The target is the archaeal divalent-cation tolerance protein CutA.

Target sequence: MISVYVTFPSQKAAQALARKVVAERLLACANLFPITSIYRWKSKLVEAKEWAMIGKCDKGKLRQVEKRILELHPYKVPCIVWHEEKATPKYAAWVRETGRR

Starting binder: GEEELARELIELGEDVSRIPGGGATPEEQERTDRFYEAMEELLRQEMVAVARRVLERVREADPDANYLKIFEEELEKVERRLQ

All structures and binding outcomes here are computed predictions, with nothing measured at the bench.

## Candidate 1: I19L, Y67F, K69R

The binder's Ile19 rests against target Tyr75 and its Tyr67 against Pro74, while its Lys69 pairs with Glu71 and touches Leu72, near the like-charged Arg68. The variant is predicted to bind more tightly than the starting design, and it becomes the best design so far. Leu19 now reaches target Pro9 as well, Phe67 keeps Pro74, and Arg69 lies along Glu71 and Leu72. Fuller hydrophobic packing may help, but no swap can be credited alone.

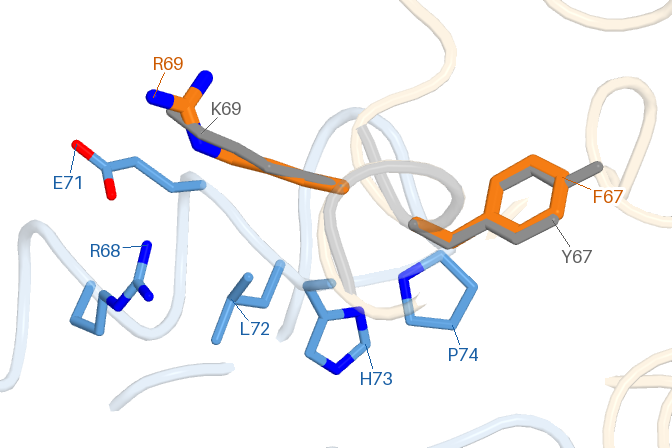
K69R and Y67F near target Arg68, Glu71, Leu72 and Pro74, with old side chains gray, new ones orange and target residues blue. Dashes in these pictures mark polar contacts in a single prediction; only those that persist from model to model count as bonds in the text.

## Candidate 2: Q29V, T32I, E73Q

Binder Gln29 hydrogen-bonds to the backbone of target Lys49, Thr32 touches Ser10, and Glu73 forms salt bridges with Lys20 and Arg68. Predicted recognition is far poorer than in the best design so far. Val29 only grazes the target, Ile32 shifts to Pro9, and Gln73 trades salt bridges for hydrogen bonds. Any of these could contribute.

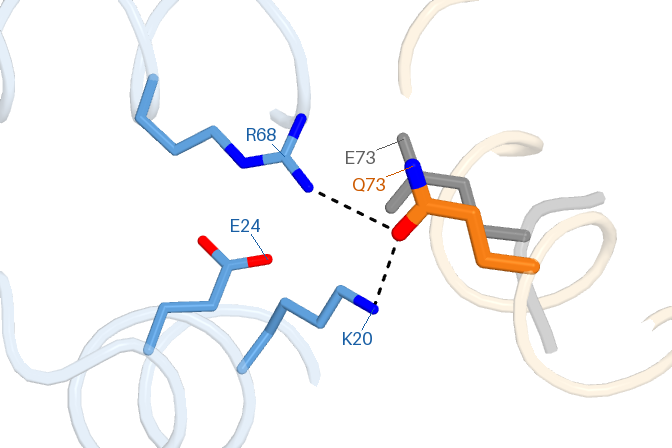
E73Q beside target Lys20, Glu24 and Arg68.

## Candidate 3: Q29E

Gln29, in the binder's second helix, lies against target Lys49 and hydrogen-bonds to its backbone. With Q29E, the complex is expected to form more readily, so the swap is kept. Glu29 gives up that bond and settles against target Ser10. The contacts don't explain the gain, though a negative charge may suit the nearby lysine.

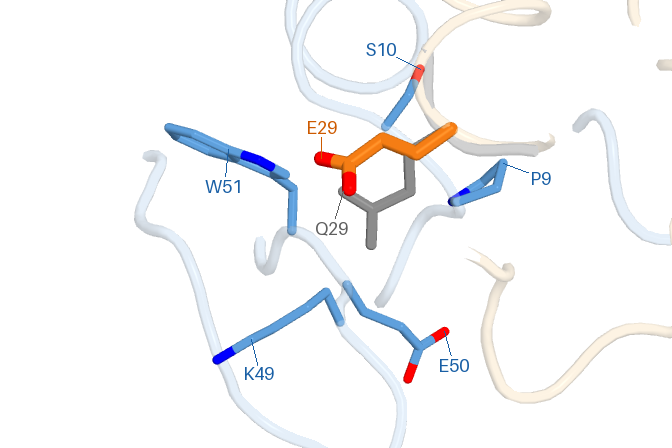
Q29E among target Pro9, Ser10, Lys49 and Trp51.

## Candidate 4: G23Q, D62V, F67S

The backbone of binder Gly23 hydrogen-bonds to target Glu50 and Tyr75, Asp62 pairs with Lys76, and Phe67 covers Pro74. These swaps sharply reduce predicted binding. Gln23 turns to target Tyr39, Val62 makes no lasting contact, and the small Ser67 still touches Pro74. Binder Asp64 picks up the Lys76 salt bridge, but Leu19 loses Pro9. The loop may need glycine's compactness, although that change isn't isolated.

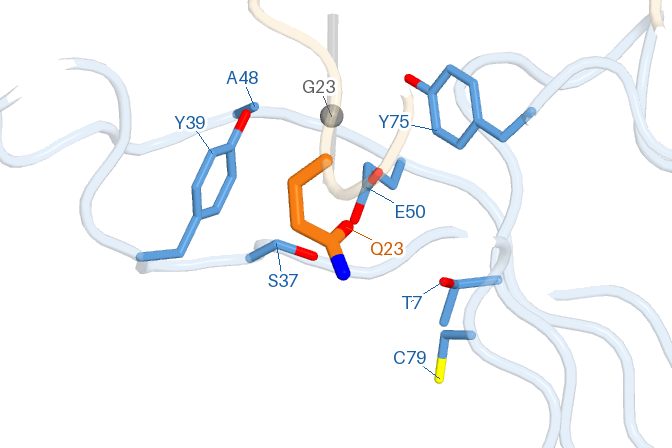
G23Q near target Tyr39, Glu50 and Tyr75.

## Candidate 5: L19M, D64E, N66Q

Binder Leu19 contacts target Pro9 and Tyr75, Asp64 makes a backbone hydrogen bond with Lys76, and Asn66 bonds to the backbone of Leu70. Think of this set as a large downgrade to modelled binding. Met19 keeps only Pro9, and both hydrogen bonds disappear. Each swap preserves the general chemistry but lengthens the side chain, which suggests that reach matters somewhere among them.

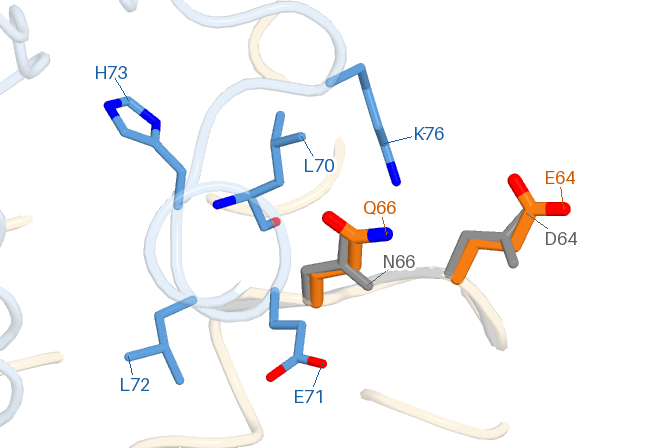
N66Q and D64E near target Leu70, Glu71 and Lys76.

## Candidate 6: E60A

Glu60, in the binder's third helix, has no persistent target contact. The variant is predicted to bind about as tightly as the best design so far and isn't adopted. Ala60 also stays clear of the target, so presumably little is at stake here.

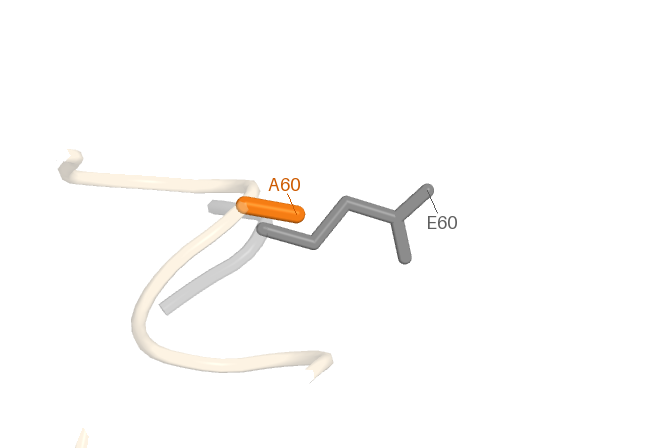
E60A, with no target residue close enough to draw.

## Candidate 7: E73I

Glu73, in the binder's fourth helix, bridges target Lys20 and Arg68, close to the acidic Glu24. With E73I, computed recognition is much poorer. Ile73 merely brushes the basic pair and Leu72, and binder Ile70 loses Lys20. Removing the charge pairing probably costs more than any relief from Glu24 repays.

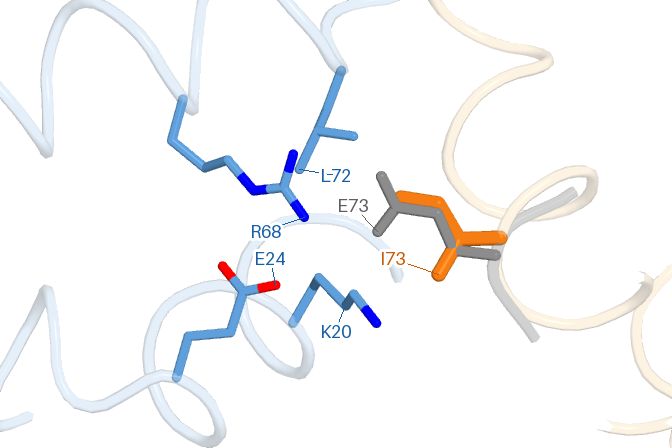
E73I facing target Lys20, Glu24, Arg68 and Leu72.

## Candidate 8: E37I

Binder Glu37, in the second helix, only skims target Lys12. After E37I, the complex should form about as readily, by prediction, and the best design so far stands. Ile37 does lean on Lys12, but the contact is probably too peripheral to matter.

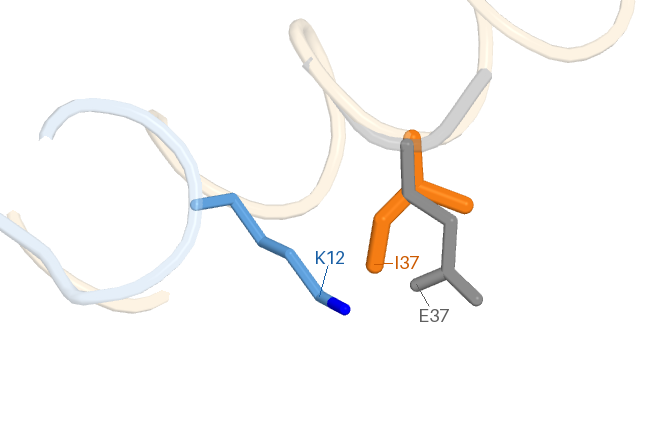
E37I next to target Lys12.

## Candidate 9: L19R

Leu19 sits in a binder loop against target Pro9 and Tyr75. What L19R does is cut predicted binding severely. Arg19 leaves both for target Trp41, which binder Pro20 now touches too. A long, charged side chain seems a poor fit for the patch that leucine covers.

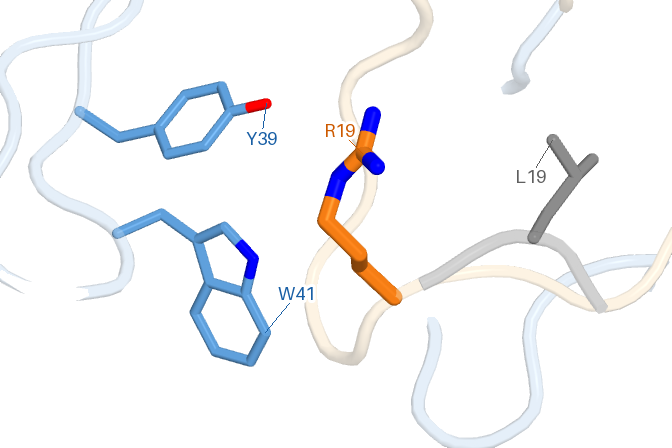
L19R near target Tyr39 and Trp41, with the old binder laid onto the new pose.

## Candidate 10: E73Q

This time the swap is made alone at binder Glu73, the salt-bridge partner of target Lys20 and Arg68. It amounts to a major downgrade in predicted binding. Gln73 hydrogen-bonds to both, while binder Ile70 again loses Lys20. Glutamine has nearly the shape of glutamate, so the charge is very likely what counts, and this swap could by itself account for candidate 2.

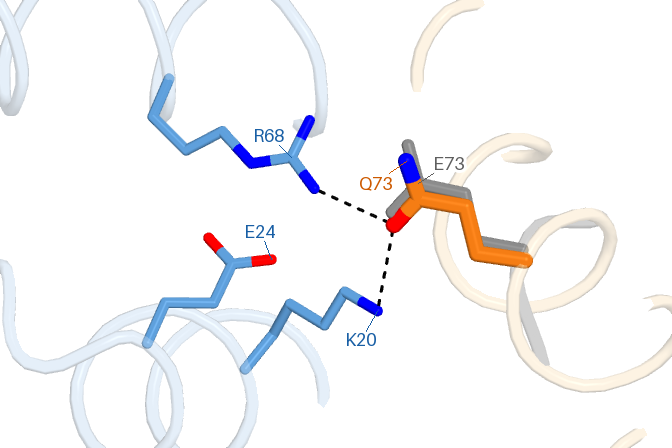
E73Q with target Lys20, Glu24 and Arg68.

## Candidate 11: E29Q, R69E, E73L

Binder Glu29 touches target Ser10, Arg69 rests on Leu72, and Glu73 holds Lys20 and Arg68. The modelled complex is far weaker than that of the best design so far. Gln29 regains the Lys49 backbone, Glu69 pairs with Arg68 but sits near the acidic Glu71, and Leu73 hardly engages. Binder Asn66 and Ile70 lose contacts, though Leu19 and Pro20 gain backbone bonds. The missing charge at 73 is the likeliest cause, with the earlier Q29E gain also undone.

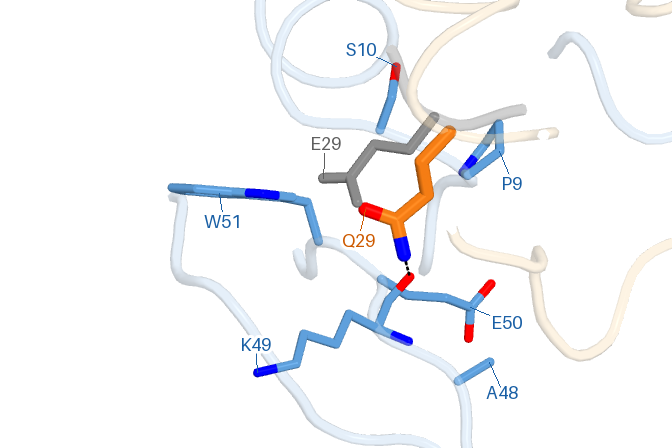
E29Q near target Ser10, Lys49 and Trp51.

## Candidate 12: R69D

Arg69, in the binder's fourth helix, lies against target Leu72. With R69D, predicted recognition is poorer. Asp69 scarcely reaches Leu72, binder Asn66 loses its bond to Leu70, and Ile70 loses Lys20, although binder Glu74 gains a salt bridge to that lysine. Aspartate is probably too short, and its charge unhelpful near target Glu71.

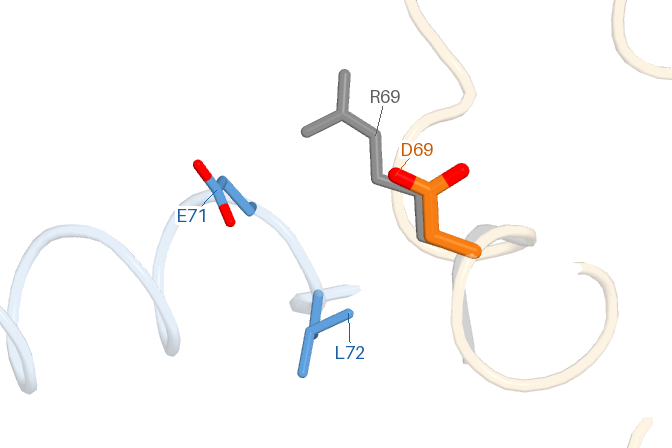
R69D beside target Glu71 and Leu72.

## Candidate 13: D33L

Binder Asp33 hydrogen-bonds to target Ser10 and the backbone of Lys12. With D33L, the complex is expected to form far less readily. No reliable pose emerges, so the new contacts are unknown. Aspartate is well suited to capping the exposed amides at the start of this target helix, and leucine's inability to do so plausibly removes an anchor.

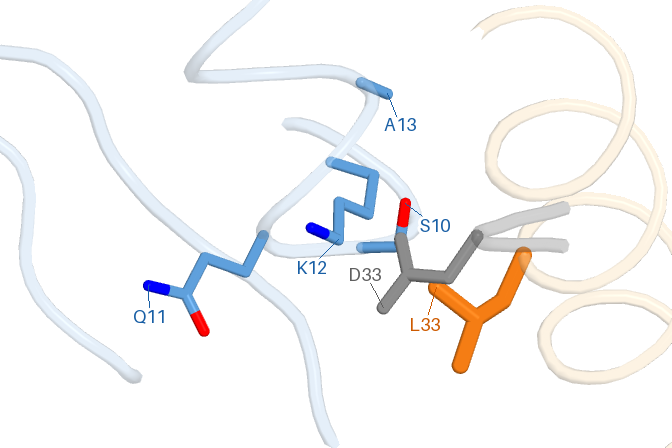
D33L near target Ser10, Gln11, Lys12 and Ala13.

## Candidate 14: Y36F

Binder Tyr36 lies across target Lys12, Ala13 and Ala16. The swap reduces predicted binding. Phe36 keeps the same partners, and binder Asp33 even gains a bond to the Gln11 backbone. The hydroxyl evidently matters in the model, but the contacts don't show why.

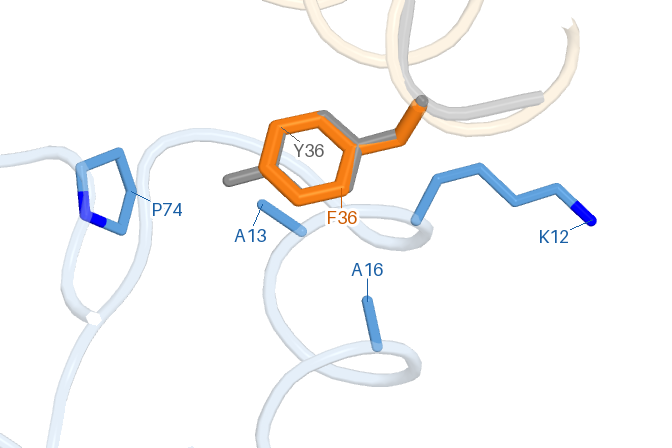
Y36F against target Lys12, Ala13 and Ala16, with Pro74 nearby.

## Candidate 15: P20I

Pro20, in the binder loop beside Leu19, makes no sustained target contact. Think of P20I as an upgrade to predicted binding, and it is carried forward. Ile20 leans on target Lys76 and forms main-chain hydrogen bonds with Lys76 and Val77, and Leu19 bonds to the Lys76 backbone too. Replacing proline frees an amide and loosens the backbone, which probably helps the loop pair with the target.

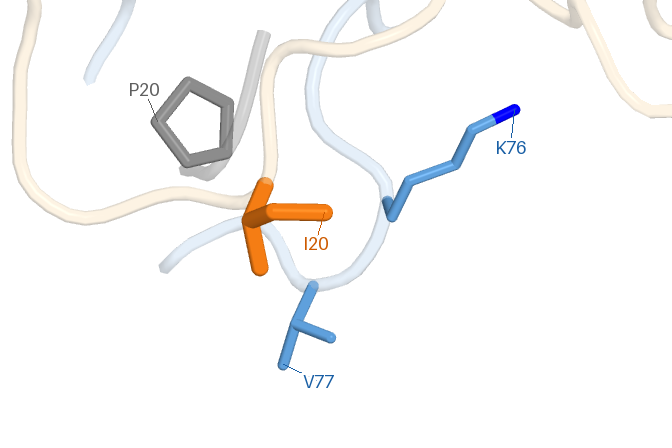
P20I alongside target Lys76 and Val77.

## Candidate 16: L19E, E29D, D33E

Binder Leu19 contacts target Pro9, Tyr75 and the Lys76 backbone, Glu29 touches Ser10, and Asp33 bonds to Ser10 and Lys12. The variant is predicted to bind much less tightly than the best design so far. The pose shifts, Glu19 disengages, Asp29 makes only glancing contact, and Ile20 loses its backbone pairing, though Glu33 keeps its hydrogen bonds. Given L19R, I suspect the charge at 19, but the swaps aren't separated.

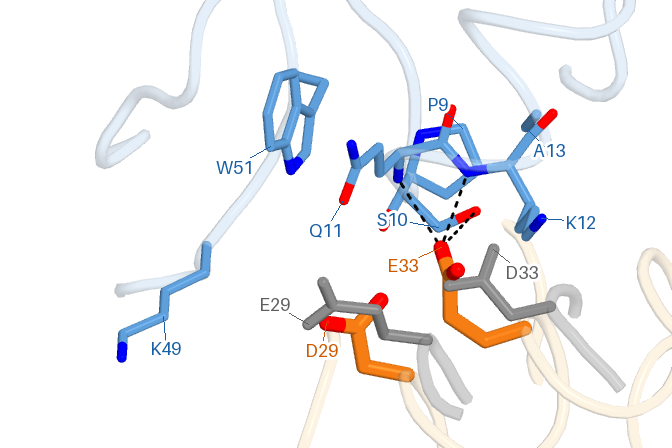
D33E and E29D near target Ser10, Gln11, Lys12 and Lys49.

## What the predictions favor

The best design overall is candidate 15, carrying I19L, P20I, Q29E, Y67F and K69R. It is predicted to bind far better than the starting design, with a confidently modelled interface.

Final binder: GEEELARELIELGEDVSRLIGGGATPEEEERTDRFYEAMEELLRQEMVAVARRVLERVREADPDANFLRIFEEELEKVERRLQ

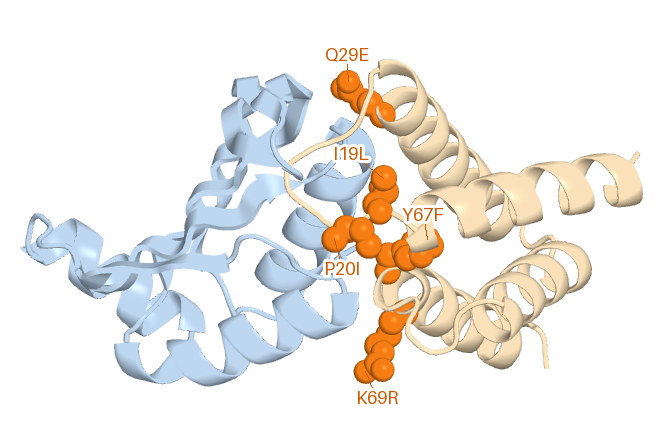
The final complex, target pale blue and binder pale orange, with side chains changed from the start as orange spheres.

The predictions favor carboxylates at binder position 73, between target Lys20 and Arg68, and at 33, against Ser10 and the Lys12 backbone. They favor a branched hydrophobic residue at 19, over target Pro9 and Tyr75, and isoleucine rather than proline at 20, where the binder pairs with the backbone of Lys76 and Val77. Glutamate is preferred to glutamine at binder position 29, tyrosine to phenylalanine at 36, and long, basic arginine to aspartate at 69.

Binder Gly23, Asp62, Asp64, Asn66 and an aromatic ring at 67 seem worth keeping, though they were only changed in combination. The swaps at 37 and 60 make little predicted difference. The main things to avoid are a charge at 19, a neutral residue at 73 and a hydrophobic one at 33.